# Nanobody substitutions against ribosomal protein L7AE

The target is LSU ribosomal protein L7AE from Eubacteriales: MSENRIYSFIGLARKAGKVAAGDCAVESAIKRGKAACVILSEDASPNTEKKYLGICGAKGIPIIRFGARQRLGEILGKEMYSVIAVTDMGFASRIEEMIQDESNHDKLR

The starting nanobody, numbered sequentially rather than by an antibody scheme, is: QVQLVESGGGLVQVGGSLRLSCVVSGSFFLPKSMGWYRQAPGKRREMVADITIGGSTNYAGSVKGRFTISRDNAKKTSYLQMNNVKPEDTGVYYCRLTSLNSYWGQGTQVTVSS

A model of the two together, with the target as the first chain:
């Protein structure tokens, strides 16, 4: 399934030290100018959405929706994560491509 | 796959108005910028208008004062309001989304007739 491939690649990015996971770590990465993009889980609360829309809008950081809090937690070593930041442009660009390349074509492969 | 769906194209009389919309499907919540390009027959595709995540706009000189770009981040939509249209505005209008990668719509035809 294409979602599992995306989760696995996010896990690879984490092992490479290129993921900040959770509210505190993501805010810190944004403040330090390290966040290439923010990934917001599909089941993030409206308050979380509003917060990161504001922060990322002010800083010019794109936000992509992907995944479930529990699955992100499993891959990244905690129970749940609603928000992560990818701190490397190469990993971020590839993750965006993989998420956005979910199509009938990908599903048939 | 990202889909950028343009709508609102068609036939419009010189001096008239037309509003184009582009809806982004897929997993984008806050794309970095959204824009509109156009291509007349036999010409290169050219930028018409662009709007950043923070709302800053940029326009081609040929459309300044006549066209207005806007975006609704909640609806993942950009709009191009085309006022006082001229024959030279005829062409295929393409929505573009720029994030970490670039994405293009299939285009919508705008034809300005007298």
């Amino acid at each position: 399934m294409s979602e599992n491939r995306i989760y696995s690649f996010i896990g690879l990015a984490r092992k490479a030290g290129k993921v900040a996971a959770g509210d505190c770590a993501v805010e810190s990465a944004i403040k330090r100018g390290k966040a290439a993009c923010v990934i917001l889980s599909e089941d993030a609360s409206p308050n979380t959405e509003k917060k990161y829309l504001g922060i990322c809008g002010a800083k010019g950081i794109p936000i992509i929706r992907f995944g479930a809090r529990q699955r992100l937690g499993e891959i990244l070593g905690k129970e749940m994560y609603s928000v992560i930041a990818v701190t490397d442009m190469g990993f971020a660009s590839r993750i965006e491509e993989m998420i956005q390349d979910e199509s009938n074509h990908d599903k048939l492969r | 796959q990202v889909q950028l769906v343009e709508s609102g194209g068609g036939l419009v009389q010189v001096g008239g108005s037309l509003r184009l919309s582009c809806v982004v499907s897929g997993s984008f919540f806050l794309p970095k910028s959204m824009g509109w390009y156009r291509q007349a027959p036999g010409k290169r595709r050219e930028m018409v208008a662009d709007i950043t995540i923070g709302g800053s706009t940029n326009y081609a000189g040929s459309v300044k004062g006549r066209f207005t770009i806007s975006r609704d981040n909640a609806k993942k939509t950009s709009y191009l309001q085309m006022n006082n249209v001229k024959p030279e505005d005829t062409g295929v209008y393409y929505c573009r989304l720029t994030s970490l990668n670039s994405y293009w719509g299939q285009g919508t035809q705008v034809t300005v007739s007298s």

All structures and binding effects here come from computation, not from measurement.

## S99P

What does proline do in place of Ser99 in CDR3? Predicted affinity falls sharply. The serine hydrogen-bonds to the target's Glu96, while the variant has no reliable modelled pose. Proline's rigid ring may distort the loop.

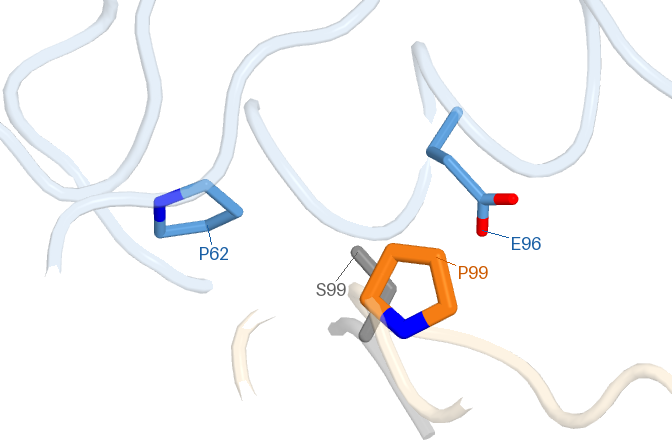
S99P near target Pro62 and Glu96, with the old side chain gray, the new one orange and target residues blue. Only one of the repeated predictions is pictured each time, with dashes for its possible hydrogen bonds; the text follows the consensus of the predictions, so the two can differ.

## F29N

How does asparagine compare with Phe29 in CDR1? It brings a large predicted loss. The phenylalanine lies against target Leu40, Leu53, Ile63 and Arg65, and the variant cannot be placed with confidence. A small polar amide probably suits this largely hydrophobic patch poorly.

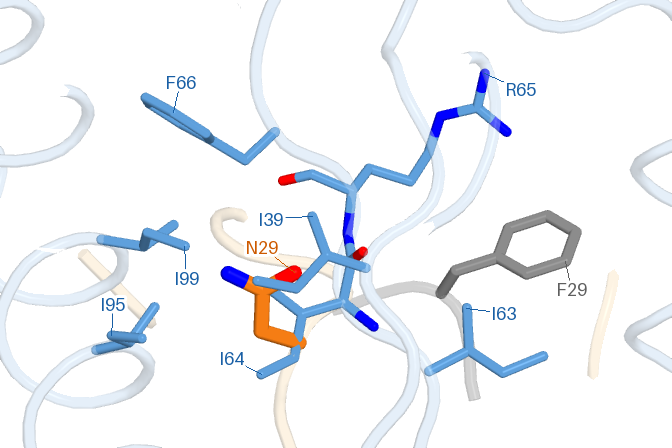
F29N laid onto the earlier pose, near target Ile63, Ile64 and Arg65.

## S27N/F29L

What happens when CDR1 takes both Asn27 and Leu29? Predicted affinity rises, and this design becomes the running best. Asn27 keeps serine's backbone hydrogen bonds to target Arg65 and Gln100, adds a side-chain bond to the Arg65 backbone, and touches target Ile99. Leu29 stays against target Leu53 and Ile63, trading Leu40 and Arg65 for Glu49. Neither substitution is tested alone, so the gain belongs to the pair.

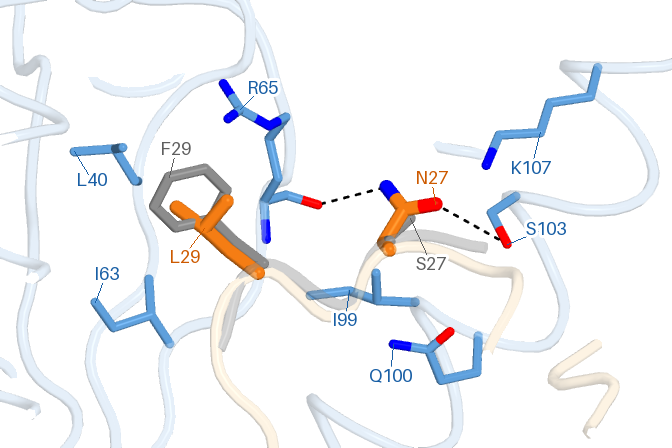
S27N/F29L with target Leu40, Ile63, Arg65, Ile99 and Gln100.

## N27Y

How does tyrosine fare at CDR1 position 27? Computed binding goes down. Tyr27 rests on target Ile99 and Ser103 but lacks asparagine's side-chain bond to Arg65 and backbone bond to Gln100. The binder's Gln1 also loses its backbone bond to target Gln100. The added packing apparently does not repay these losses.

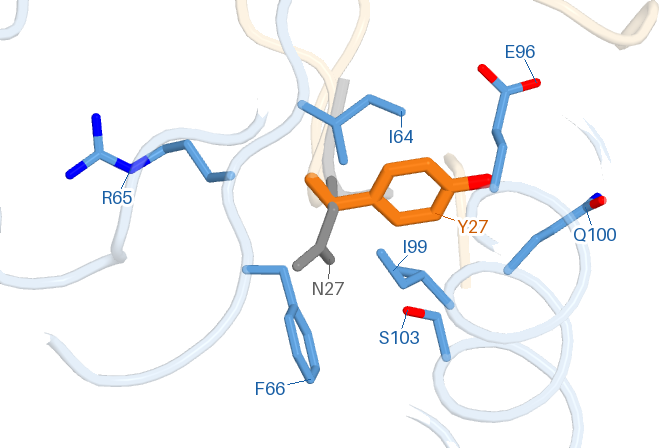
N27Y with target Arg65, Ile99, Gln100 and Ser103.

## N27W

What about tryptophan at the same position? This variant is a poorer predicted binder than the running best. Trp27 contacts target Ile64, Glu96 and Ile99 and hydrogen-bonds to Gln100, but both bonds to Arg65 disappear. The binder's Gln1 swaps its bond with target Gln100 for contacts with Ser103 and Lys107. The bulky ring may pull CDR1 away from the target strand.

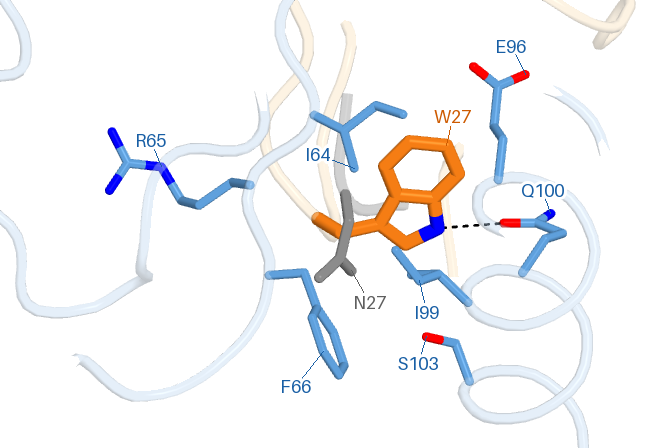
N27W with target Ile64, Arg65, Glu96, Ile99 and Gln100.

## N27K/Y103L

What follows from lysine at CDR1 position 27 together with leucine at CDR3 position 103? Predicted affinity is lower. Lys27 forms a salt bridge with target Glu42, but positions 1 and 27 lose their bonds to target Gln100, and the side-chain bond to Arg65 goes too. Tyr103 hydrogen-bonds to target Glu96, whereas Leu103 only grazes Gln100. Either substitution could be responsible.

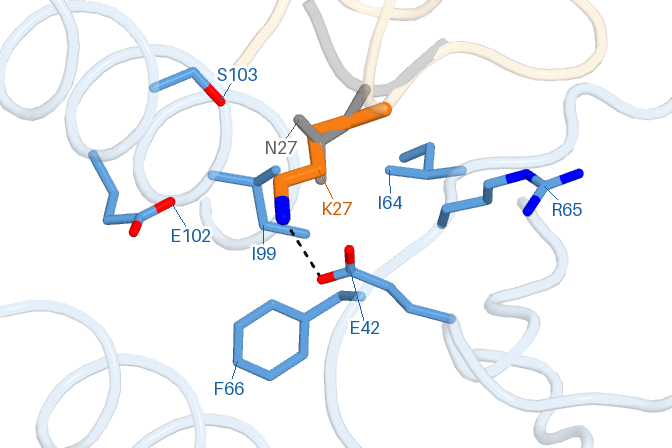
N27K with target Glu42, Arg65 and Ile99.

## L30M

How does methionine compare with Leu30 in CDR1? The result is a predicted loss. Met30 keeps leucine's contacts with target Leu53, Cys56 and Ile63 and adds Gly57, while the binder's Gln1 loses its backbone bond to target Gln100. The local contacts do not explain the loss, though methionine's flexibility may carry a cost.

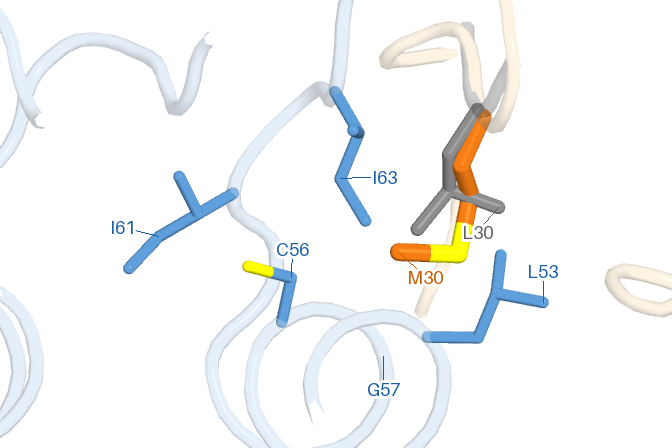
L30M with target Leu53, Cys56, Gly57 and Ile63.

## L100V

What does shortening Leu100 to valine do in CDR3? Computed binding goes up, and Val100 is carried forward. It gives up target Met89 but still sits against Cys37, Ala92, Ser93 and Glu96, keeping its backbone bond to Glu96. The binder's Asn101 gains packing on target Ser93, although Phe28 and Ile53 each lose a contact. The smaller side chain may let the loop settle closer to the helix.

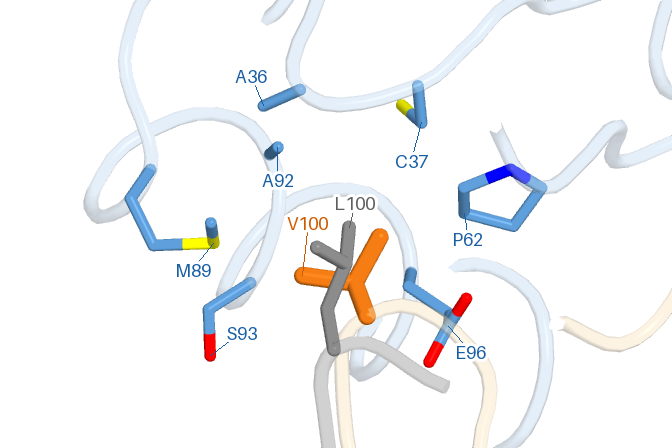
L100V with target Cys37, Met89, Ala92, Ser93 and Glu96.

## L30D/Y103L

How do aspartate at CDR1 position 30 and leucine at CDR3 position 103 fare together? Predicted affinity is far lower, and no dependable pose emerges. Aspartate would bring charge to Leu30's hydrophobic site by target Leu53 and Ile63, and leucine cannot make Tyr103's hydrogen bond to target Glu96. This step cannot separate the two effects.

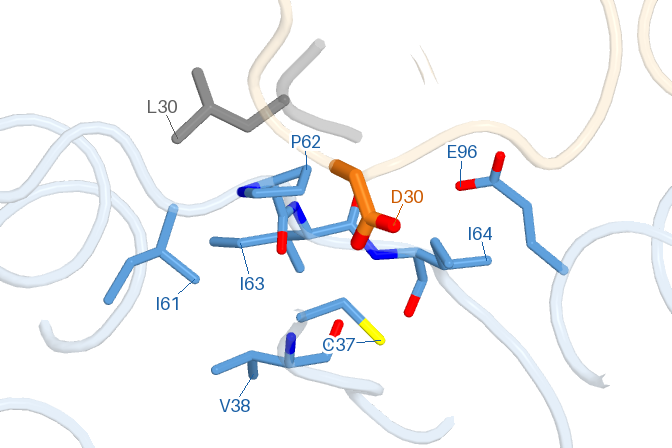
L30D laid onto the earlier pose, near target Pro62, Ile63 and Ile64.

## L29S

What happens with serine at CDR1 position 29? Computed binding drops steeply, leaving the pose uncertain. In the running best, Leu29 covers target Glu49, Leu53, Ile63 and Arg65. Like asparagine earlier, serine is probably too small and polar to fill that patch.

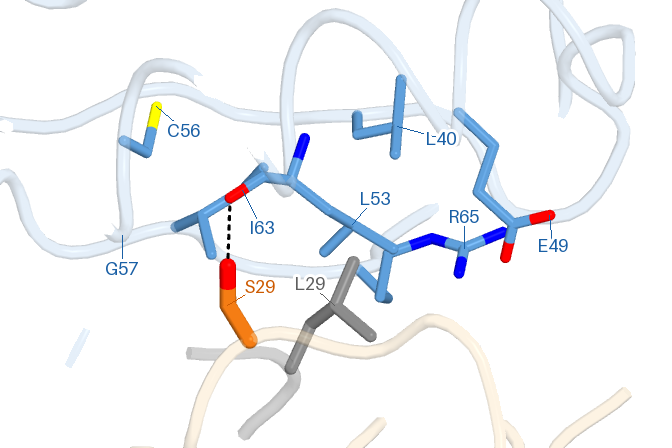
L29S with target Glu49, Leu53, Ile63 and Arg65.

## S99Y

How does tyrosine do at CDR3 position 99? It makes a much poorer predicted binder. Serine's hydrogen bond to target Glu96 gives way to packing on Pro62, Ile63 and Ile64, and the binder's Phe28 and Asn101 gain contact with Glu96. These contacts do not account for so large a loss, but the ring may crowd the site.

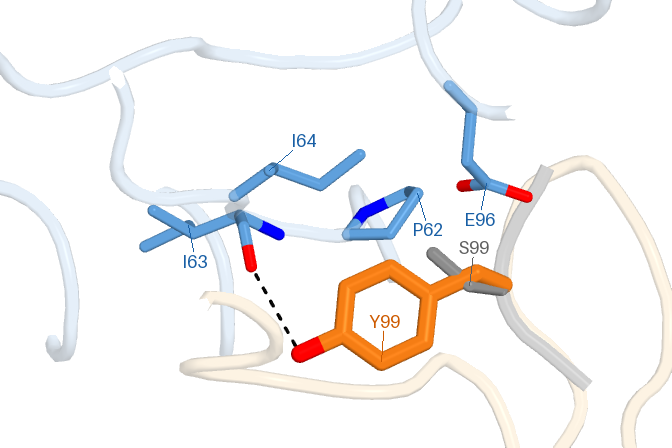
S99Y with target Pro62, Ile63, Ile64 and Glu96.

## Y103D

What does aspartate do in place of Tyr103 in CDR3? Predicted affinity falls. Asp103 leaves target Glu96 for a salt bridge with Lys107, and the pose shifts. Despite some new packing elsewhere, the binder's Ser99 loses its bond to target Glu96 and Val100 loses target Cys37. Tyrosine likely helps hold CDR3 in position, whereas an acid may be repelled by Glu96.

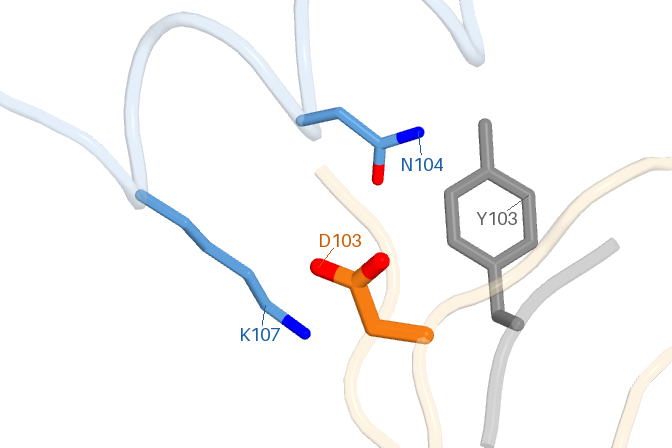
Y103D with target Asn104 and Lys107, the old binder laid onto the new pose.

## F28E

How does glutamate compare with Phe28 in CDR1? The predicted loss is large, and the variant finds no convincing pose. Phe28 leans on target Gln100, so its contacts alone say little about why. Glutamate may be unwelcome near the target's acidic Glu96, or the ring may support the loop's shape.

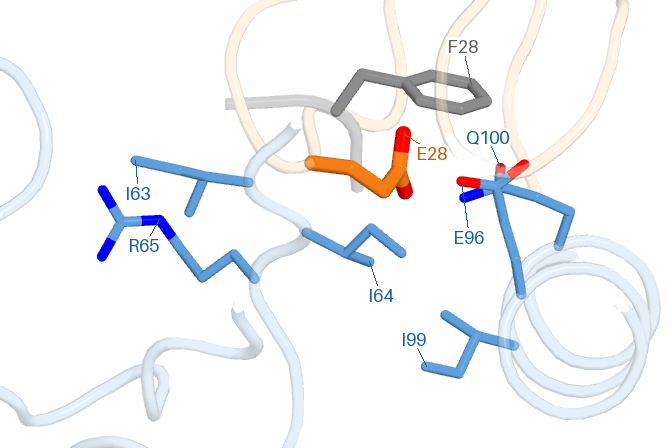
F28E laid onto the earlier pose, near target Ile64, Glu96 and Gln100.

## L30R/Y103A

What comes of arginine at CDR1 position 30 with alanine at CDR3 position 103? Predicted affinity plunges, and the binder's placement becomes unclear. The pair removes both Leu30's packing on target Leu53, Cys56 and Ile63 and Tyr103's hold on target Glu96. Charge at position 30 may again be costly, but neither substitution is isolated.

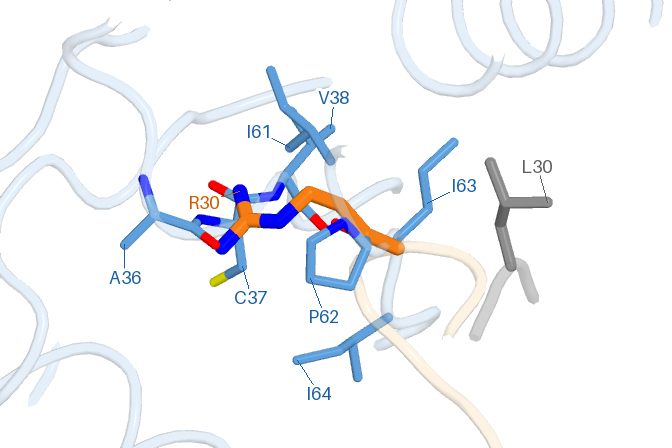
L30R laid onto the earlier pose, near target Ile61, Pro62 and Ile63.

## S99Q

How does glutamine fare at CDR3 position 99? Computed binding goes down. Gln99 replaces serine's bond to target Glu96 with one to the Ile63 backbone and touches Pro62 and Glu96. The binder's Asn27 and Phe28 also reach target Ile64. The new bond may not repay the cost of burying a polar amide.

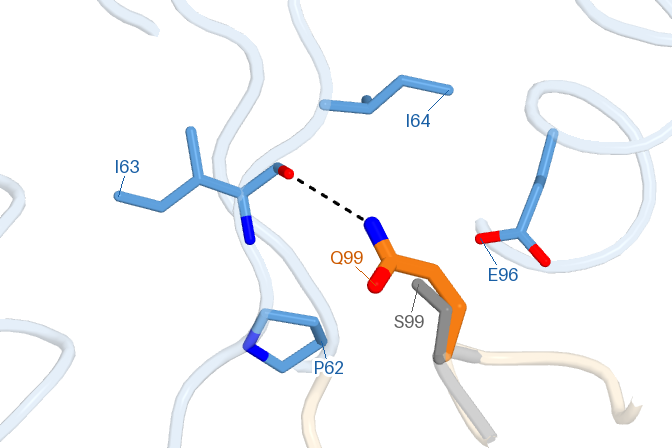
S99Q with target Pro62, Ile63, Ile64 and Glu96.

## S99L

What about leucine at that position? Predicted affinity is higher, making this the running best. Leu99 trades serine's hydrogen bond for packing on target Ile64 and Glu96. The binder's Phe28 moves from target Gln100 to Ile64, and Asn101 gains packing on target Glu96, although Asn27 loses its side-chain bond to target Arg65. Leucine plausibly fills the space without tyrosine's bulk, glutamine's polarity or proline's rigidity.

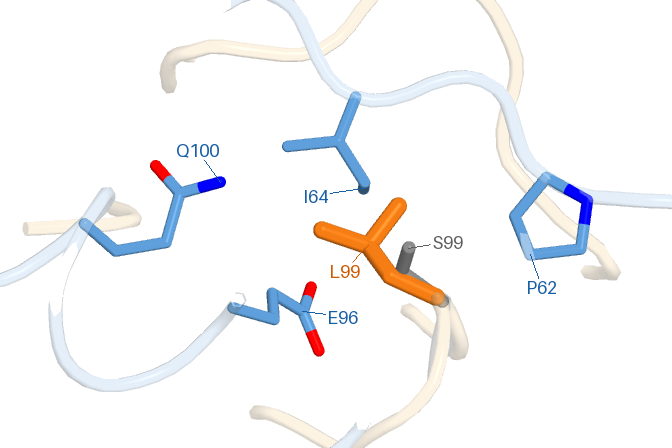
S99L with target Pro62, Ile64, Glu96 and Gln100.

## N101G

What does glycine do in place of Asn101 in CDR3? Predicted affinity is lower. Asparagine's side chain hydrogen-bonds to and rests against target Ser93 and Glu96, while glycine keeps only the backbone bond to Glu96. A new contact between the binder's Tyr103 and target Gln100 apparently does not compensate.

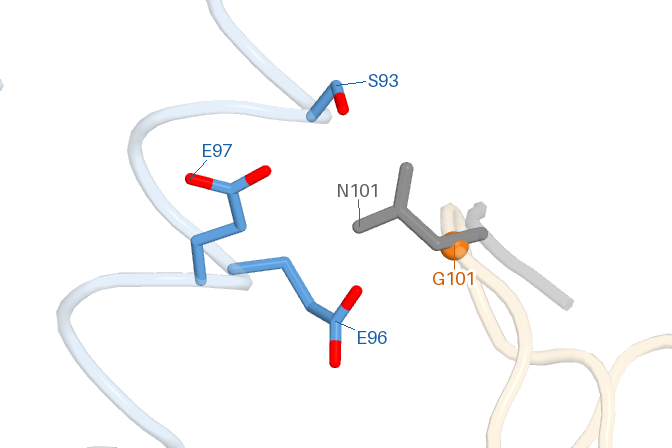
N101G with target Ser93, Glu96 and Glu97.

## S27N/F29L/S99L/L100V

The best design overall carries these four substitutions and is a far better predicted binder than the starting nanobody, with a confidently modelled interface.

Its sequence is: QVQLVESGGGLVQVGGSLRLSCVVSGNFLLPKSMGWYRQAPGKRREMVADITIGGSTNYAGSVKGRFTISRDNAKKTSYLQMNNVKPEDTGVYYCRLTLVNSYWGQGTQVTVSS

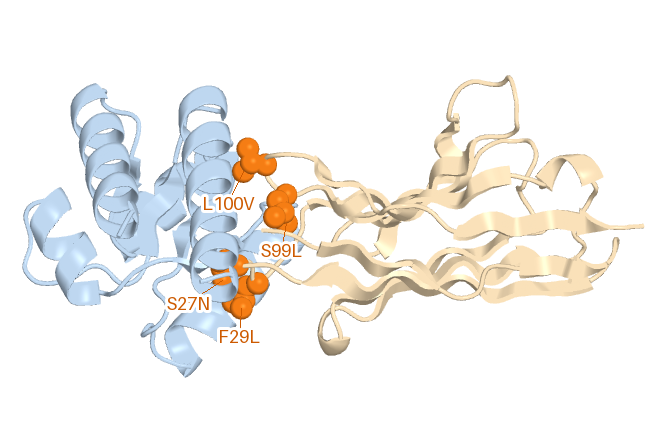
The final complex, with the target pale blue, the binder pale orange and the side chains that differ from the start as orange spheres.

## What this target wants from a binder

The predictions favor a CDR1 whose backbone pairs with the target strand at Ile63 and Arg65. Binder positions 29 and 30 suit hydrophobic side chains over target Leu53 and Ile63, with leucine at both in the best design. Position 28 prefers phenylalanine to glutamate, and position 27 prefers compact asparagine to large aromatics.

In CDR3, the predictions favor leucine at 99 against target Ile64 and the smaller valine at 100 beside target Cys37 and Ala92. The binder's Asn101 and Tyr103 supply hydrogen bonds to target Glu96, and Asn101 also bonds to Ser93.

The predictions argue against small polar residues at binder position 29, methionine at 30, proline, tyrosine or glutamine at 99, glycine at 101 and aspartate at 103. Charge at 30 also looks unfavorable, though it is tested only in pairs. New salt bridges at the rim bring no predicted gain in the variants here, where they come at the expense of existing hydrogen bonds.